# Editing a nanobody against a bacterial thioesterase domain-containing protein

The target is a bacterial thioesterase domain-containing protein, possibly a single domain of it. The site lies mostly on β-strands and adjoining loops, where charged side chains are interspersed with aromatic and aliphatic ones.

Target sequence: MRAMKHPYADLIGLRFEEQRPGYSRCVLKVGDKHRNPHGVTHGAVLYALADTGMGAALYPTLEPGQLCATIQITMNYFKPVVSGVVTCTTEVVNRGKAVAHLESRLFVGELLVATANGNYSIFRPKSGATLEKP

Starting nanobody (VHH) sequence: QVQLQESGGGLVQPGGSLRLSCAASGFTFSDHLMYWVRQAPEKGLEWVSTINYNGNNKYYKDSVKGRFTVSRDNAKNTLYLQMNSLKPEDAAQYYCATGSRYSPDPYAYRGQGTQVTVSS

Predicted starting complex, target first:
């Protein structure tokens, strides 16, 4: 299976551990570049895990010629993350024809540190607007 | 507490059919995405199928698509896998599984499994 290029994931050190239709798991080891001035992981880093994870879980459910795009993601932050590896697991809760609903859970070890809910559009772009490969 | 009990495995000839069942208890079954996974000799744990809460979304590993059908009966707390056109490569211990809100493992809860053997 050909993996999509992920320039932003590479930049922040986000790695995929598993991807299959309706599910993904990605990880990020927290380092200095991820921390805010108070020494805790910036919320945008956890958002990036959730957003990337949701796309990765949904993409394998698409038919040829379909694309998906984020409509909205709501983050719920429960605990600060100072160090360690953040694991983000994502499930496609409901996959309609035009809209999918997804849920992500973010852990450090077994500690739940955040959750996310998101909705994604599923559409077929007009001719000439689609990159078929990577 | 949480319990998953698989059944319906057995010995079958290539091209044959089996229907696996998984009885669930100790949790609100309808609140969980459910999975079928399998483990064959010389291979690790392999995802086979996923079904969402109400059964409207079903996903399959490419090699079983069109041959296997996952379903659930939320009134009976039971998950099913209809396996048709079985091949020798489908022989494995089959498990039903679900996740836990206390673990990143999607298969945190899993039964003892049921053996599927396909004779050549």
């Amino acid at each position: 299976m050909r993996a999509m290029k992920h320039p932003y994931a590479d930049l922040i050190g986000l790695r995929f551990e598993e991807q299959r239709p309706g599910y993904s798991r990605c990880v990020l080891k927290v380092g200095d570049k991820h921390r805010n001035p108070h020494g805790v992981t910036h919320g945008a880093v956890l958002y990036a895990l959730a957003d990337t994870g949701m796309g990765a879980a949904l993409y394998p459910t698409l038919e040829p010629g379909q694309l998906c795009a984020t409509i909205q993601i709501t983050m719920n932050y429960f605990k600060p993350v100072v160090s360690g590896v953040v694991t983000c697991t994502t499930e496609v809760v409901n996959r309609g024809k035009a809209v999918a609903h997804l849920e992500s859970r973010l852990f450090v070890g077994e500690l739940l540190v955040a959750t996310a809910n998101g909705n994604y559009s599923i559409f077929r772009p007009k001719s000439g607007a689609t990159l078929e490969k990577p | 507490q949480v319990q998953l009990q698989e059944s319906g495995g057995g010995l079958v000839q290539p091209g044959g059919s089996l229907r696996l069942s998984c009885a669930a208890s100790g949790f609100t079954f309808s609140d969980h995405l459910m999975y079928w996974v399998r483990q064959a000799p010389e291979k690790g744990l392999e995802w086979v199928s996923t079904i969402n809460y109400n059964g409207n979304n079903k996903y399959y590993k490419d090699s079983v698509k069109g041959r296997f059908t996952v379903s659930r009966d939320n009134a009976k707390n039971t998950l099913y896998l209809q396996m048709n056109s079985l091949k020798p490569e489908d022989a494995a211990q089959y498990y039903c599984a679900t996740g836990s809100r206390y673990s990143p493992d999607p298969y945190a809860y899993r039964g003892q499994g049921t053996q599927v053997t396909v004779s050549s």

All structures and outcomes here are computed predictions, untested by experiment. Residues are numbered sequentially along each chain, not by an antibody scheme. Each round edits the running best, initially the starting nanobody.

## Round 1: Y107F

Our calculations indicate that Y107F disfavors complex formation. In the binder's CDR3, Y107 hydrogen-bonds to target R20, whereas the variant cannot be placed reliably on the target. Phenylalanine keeps the ring but lacks the hydroxyl, suggesting that this bond matters.

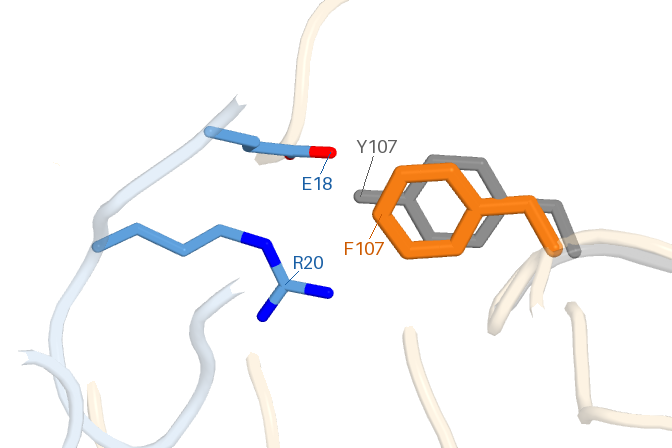
Y107F overlaid on the earlier pose near target E18 and R20, with the old side chain gray, the new one orange and target residues blue. These views use one predicted model apiece and draw its polar contacts as dashes; the description keeps to bonds found in a majority of the models.

## Round 2: Y53R

For the Y53R variant, the predicted strength of binding grows. The CDR2 tyrosine rests against target V93; arginine preserves that contact and adds a salt bridge to target E103. Its aliphatic stem and charged tip probably suit this pairing of nonpolar and acidic neighbors. Y53R is carried forward.

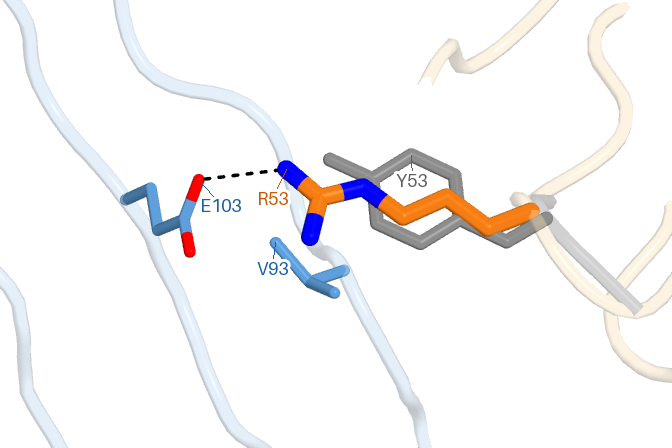
Y53R beside target V93 and E103.

## Round 3: L33D and P106E

Of the running best and the L33D/P106E variant, the better predicted binder is by far the running best. Binder L33, in CDR1, lies against target E91, and P106, in CDR3, against target Y23. The variant has no dependable binding mode. Repulsion from target E91 or loss of proline's rigidity could be responsible.

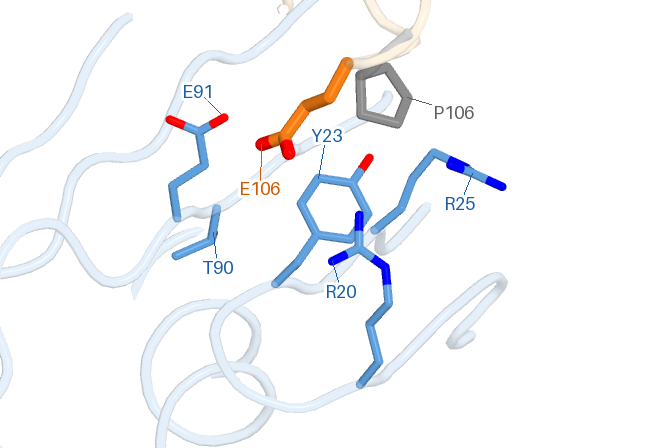
P106E overlaid on the earlier pose near target R20, Y23, R25 and E91.

## Round 4: G99H and D105K

If the binder undergoes G99H and D105K, its complex is expected to form much more readily. Neither CDR3 position previously held a steady contact. H99 now packs against target Y23 and E91, while K105 has no consistent partner in this model.

Elsewhere in the loop, R101 meets target R105, P104 reaches target E110, and P106 shifts from target Y23 to R25. Histidine may fill space that glycine left empty, and the charge reversal may help position the loop, but their contributions cannot be separated. Both edits are kept.

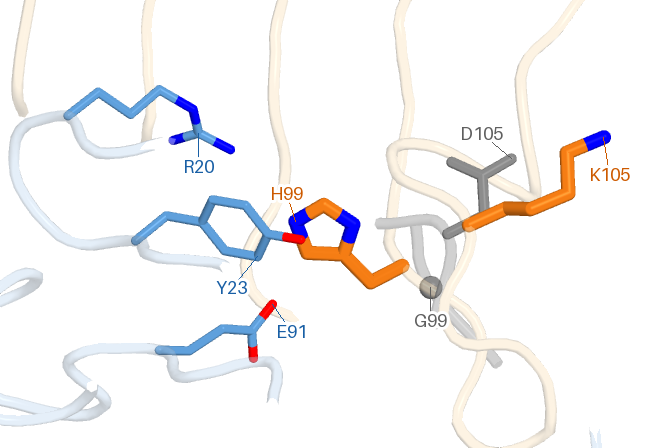
G99H and D105K with target R20, Y23 and E91.

## Round 5: N52Q and P104L

After N52Q and P104L, the binder shows a large loss in computed affinity. N52, in CDR2, hydrogen-bonds to target N94 and the V93 backbone, while P104 nestles against target T87, F107 and E110. The variant's placement is uncertain; either longer side chain might spoil a close fit.

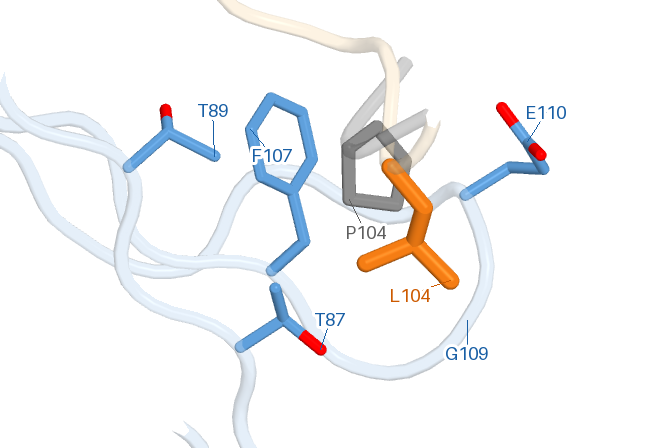
P104L overlaid on the earlier pose near target T87, F107 and E110.

## Round 6: N57R and Y107V

Swapping in N57R and Y107V is predicted to leave a much weaker binder. N57, in CDR2, lies along target R95 and hydrogen-bonds to its backbone, while Y107 both bonds to and leans on target R20. No convincing complex emerges. Valine lacks tyrosine's hydroxyl and reach, consistent with round 1, although the bulky arginine may also contribute.

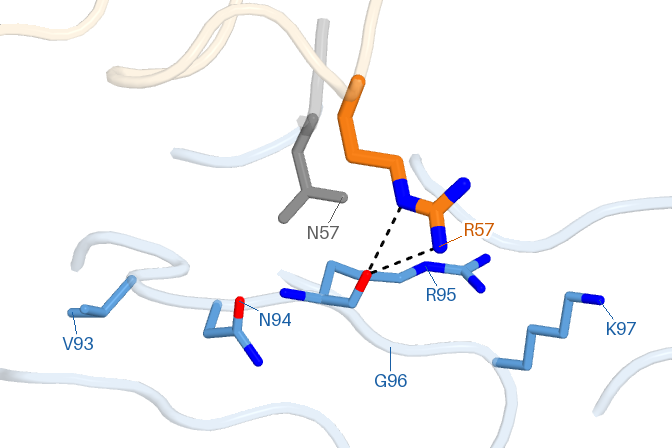
N57R beside target V93, N94 and R95.

## Round 7: Y59F and Y107R

Our calculations indicate that Y59F with Y107R disfavors complex formation. In CDR2, F59 retains the contacts with target P21 and T61 and adds target R95, but R107 loses hold of target R20. Although binder R53 gains a salt bridge to target E91, binder Y35 and H99 lose interactions with that glutamate, and T50 loses its hydrogen bond to target R20. Disruption of this polar network plausibly outweighs the gains.

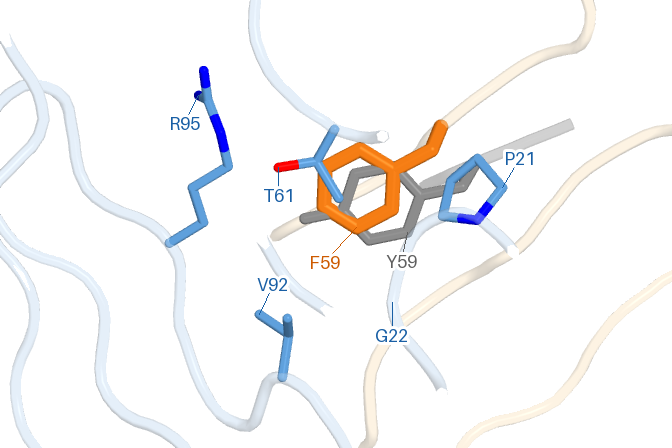
Y59F beside target P21, T61 and R95.

## Round 8: L33W and H99G

For the L33W/H99G variant, the modelled strength of binding shrinks sharply, and no reliable pose is found. Glycine removes the side chain that touched target Y23 and E91, while tryptophan may be too large for leucine's place beside target E91.

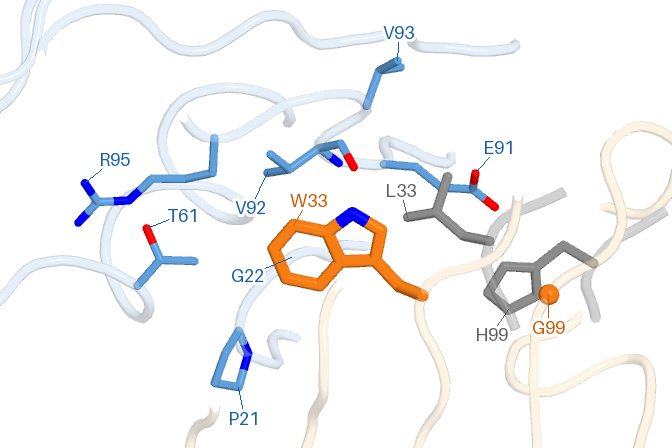
L33W and H99G with target P21, E91 and V93.

## Round 9: L33H and H99F

Between the running best and the L33H/H99F variant, the prediction favors the running best. H33 keeps leucine's contact with target E91 and adds target V93, and F99 touches the same residues as histidine. However, T50 no longer bonds to target R20, and P104 leaves target E110. These losses may matter, as may setting a nonpolar ring against a carboxylate.

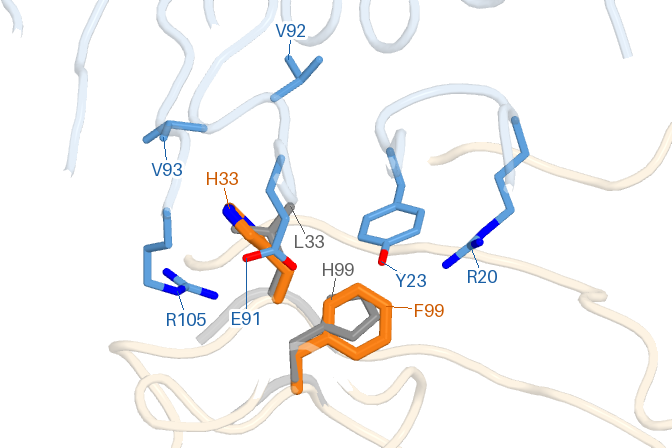
L33H and H99F with target Y23, E91 and V93.

## Round 10: P104F

With P104F, the complex is expected to form much less readily. Proline fits against target T87, F107 and E110, whereas the variant has no well-defined position on the target. This lone edit suggests that the loop needs proline's compact shape or its constrained backbone.

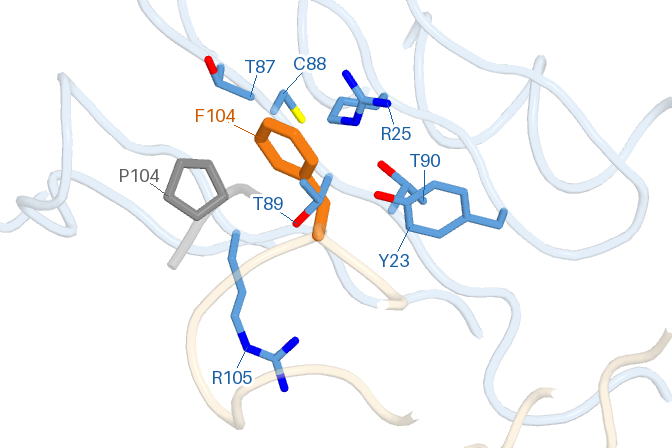
P104F overlaid on the earlier pose near target R25, T87 and T89.

## Round 11: H99W

After H99W, the binder shows a loss in predicted affinity. Tryptophan keeps histidine's contact with target E91 but not with target Y23, and binder Y35 and T50 disengage from target R20. The larger ring probably fits this space poorly.

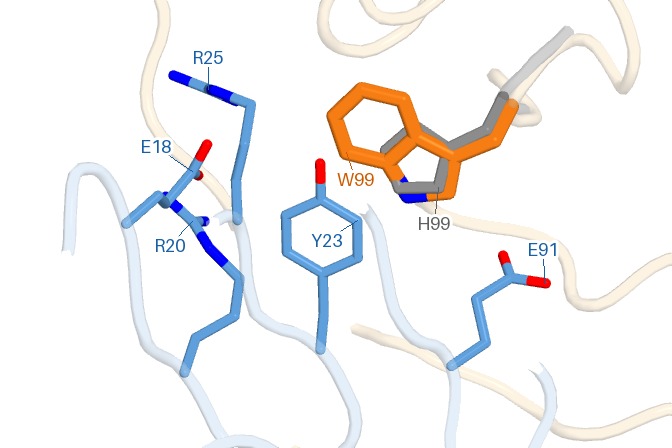
H99W among target R20, Y23 and E91.

## Round 12: L33Q and Y35E

Swapping in L33Q and Y35E is computed to give a stronger binder. Q33 sits against target E91, as leucine did. Its CDR1 neighbor Y35 touched target R20 and hydrogen-bonded to target E91; E35 instead forms a salt bridge with that arginine.

Binder H99 trades its contact with target E91 for a hydrogen bond to target R20, R53 pairs with target E91, and R101 gains a backbone hydrogen bond to target R105. Meanwhile, T50 parts from target R20 and P104 from target E110. Better charge pairing is a likely explanation, though neither edit is tested alone. Both are carried forward.

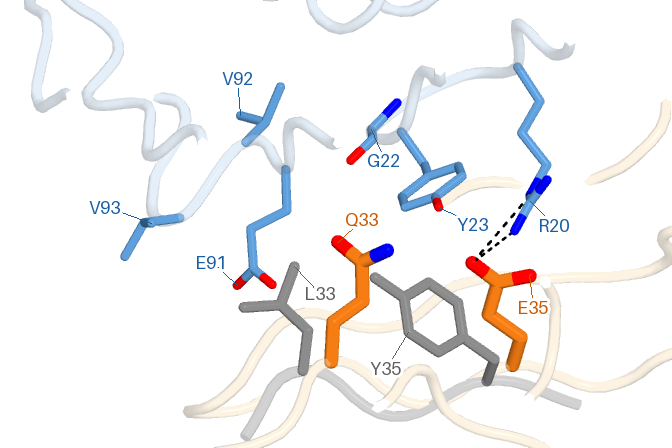
L33Q and Y35E with target R20, Y23 and E91.

## Round 13: H99L and P104Y

Our calculations indicate that H99L with P104Y strongly disfavors complex formation, leaving the binding geometry unresolved. Leucine cannot reproduce histidine's hydrogen bond to target R20, and tyrosine probably fits poorly where proline meets target T87 and F107, echoing round 10.

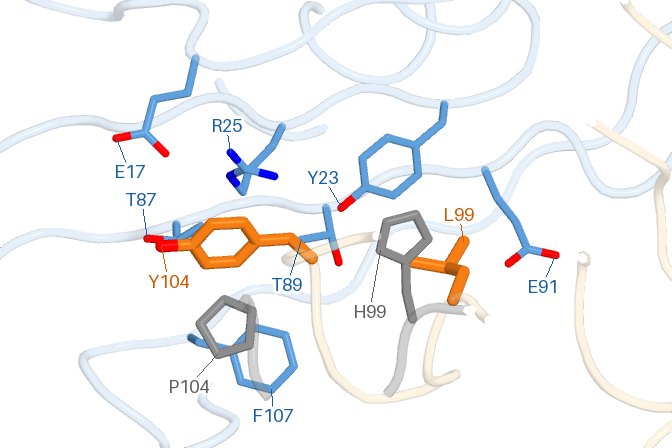
H99L and P104Y overlaid on the earlier pose near target Y23, T87 and F107.

## Round 14: Q33N

For the Q33N variant, the predicted strength of binding stays about the same. The shorter amide exchanges packing against target E91 for a hydrogen bond to the backbone of target V92. Binder T50 regains its bond to target R20, while R101 loses its bond to target R105. These changes appear to balance, and Q33 stays.

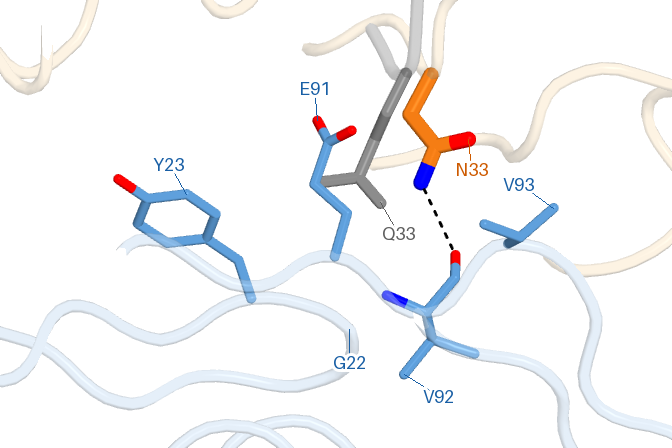
Q33N beside target E91, V92 and V93.

## Round 15: N56Y and N57W

Of the running best and the N56Y/N57W variant, the better modelled binder is the running best. W57 preserves asparagine's interactions with target R95, but Y56 gives up a hydrogen bond to target N94. Nearby, N52 loses its bond to the backbone of target V93, and R53 its salt bridge to target E103. New contacts from binder Q33 and R101 apparently fail to offset the disturbance in CDR2.

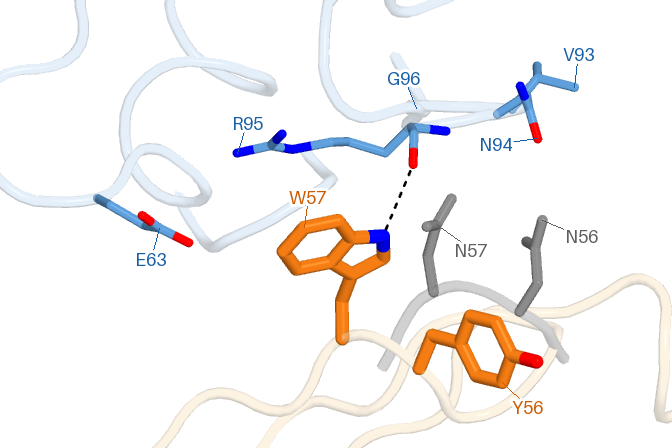
N56Y and N57W beside target V93, N94 and R95.

## Round 16: E35Y and R53Y

If the binder undergoes E35Y and R53Y, its complex is expected to form less readily. The restored Y35 hydrogen-bonds to target E91 and Y53 still touches target V93, but the salt bridges to target R20, E91 and E103 disappear. This supports a preference for complementary charges without showing which position matters more.

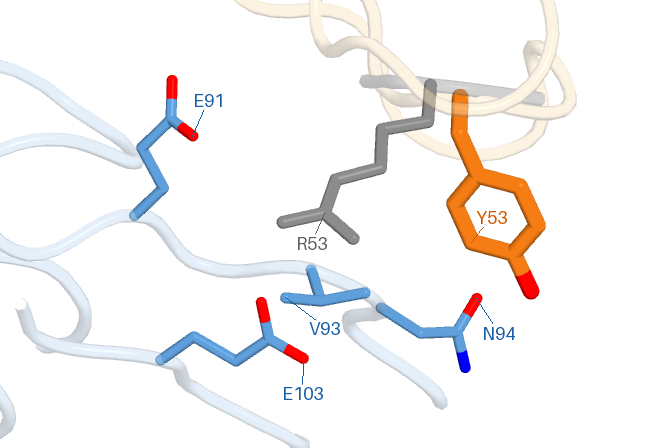
R53Y beside target E91, V93 and E103.

## Round 17: E35R and Y107E

After E35R and Y107E, computed affinity falls below that of the running best. R35 finds a salt bridge with target E18, but places positive charge beside target R20, glutamate's former partner. E107 makes no lasting contact, and the hydrogen bonds from binder Y107 and H99 to target R20 are lost. An acid at position 107 seems no substitute for one at position 35.

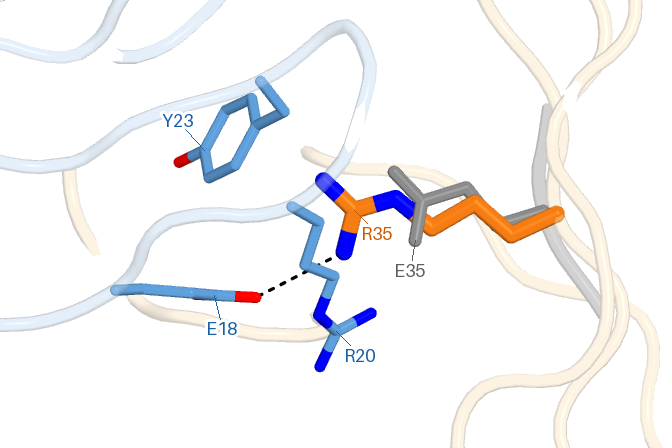
E35R beside target E18, R20 and Y23.

## Round 18: N56R and Y102R

Swapping in N56R and Y102R is predicted to leave a roughly equal binder. CDR3 position 102 only grazes target F107 and E110 with either side chain. Hydrogen bonds from N56 to target N94 and from R101 to target R105 vanish, suggesting that neither is essential. The edits are not adopted.

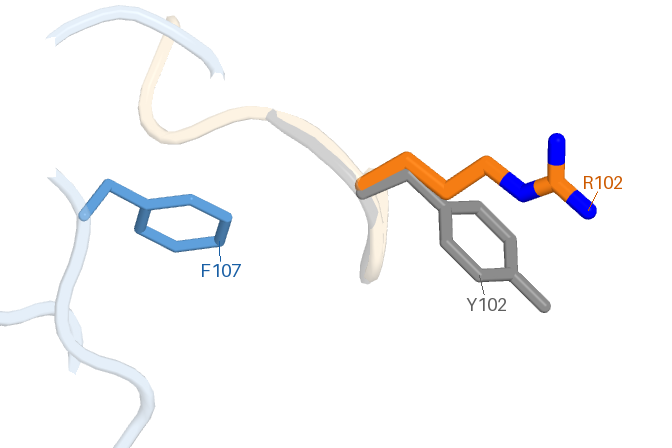
Y102R near target F107.

## The final design: L33Q, Y35E, Y53R, G99H and D105K

The overall best comes from round 12 and is predicted to bind far better than the starting nanobody, with a confidently modelled interface.

Final sequence: QVQLQESGGGLVQPGGSLRLSCAASGFTFSDHQMEWVRQAPEKGLEWVSTINRNGNNKYYKDSVKGRFTVSRDNAKNTLYLQMNSLKPEDAAQYYCATHSRYSPKPYAYRGQGTQVTVSS

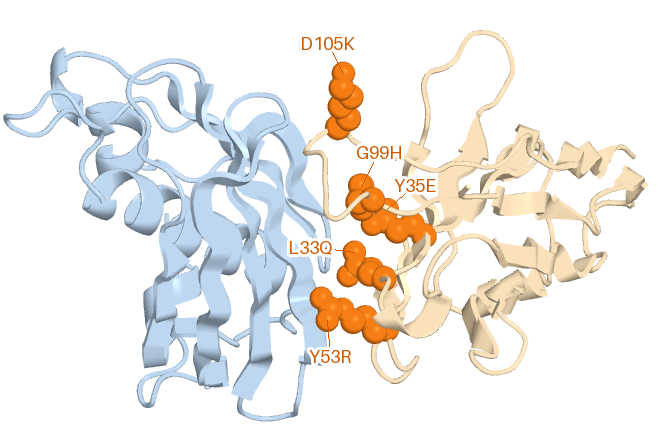
The final complex, with the target pale blue, the binder pale orange and side chains that differ from the start as orange spheres.

## What this target wants from a binder

The predictions favor surrounding target R20 with an acid at binder position 35, histidine at 99 and tyrosine at 107. They also favor arginine at 53, which pairs with target E91 and E103 while covering target V93, and proline at 104 against target T87 and F107.

Position 33 accepts either glutamine or asparagine. Binder N52 and N57 supply hydrogen bonds to the target backbone, although neither is edited alone. Supporting contacts in the final model include W47 and Y59 around target P21, and S103 and K105 with target E110. Positions 56 and 102 tolerate arginine.

The predictions argue against bulky replacements for binder P104, tryptophan at 99, paired aromatics at 56 and 57, removal of the Y107 hydroxyl, and added positive charge beside target R20.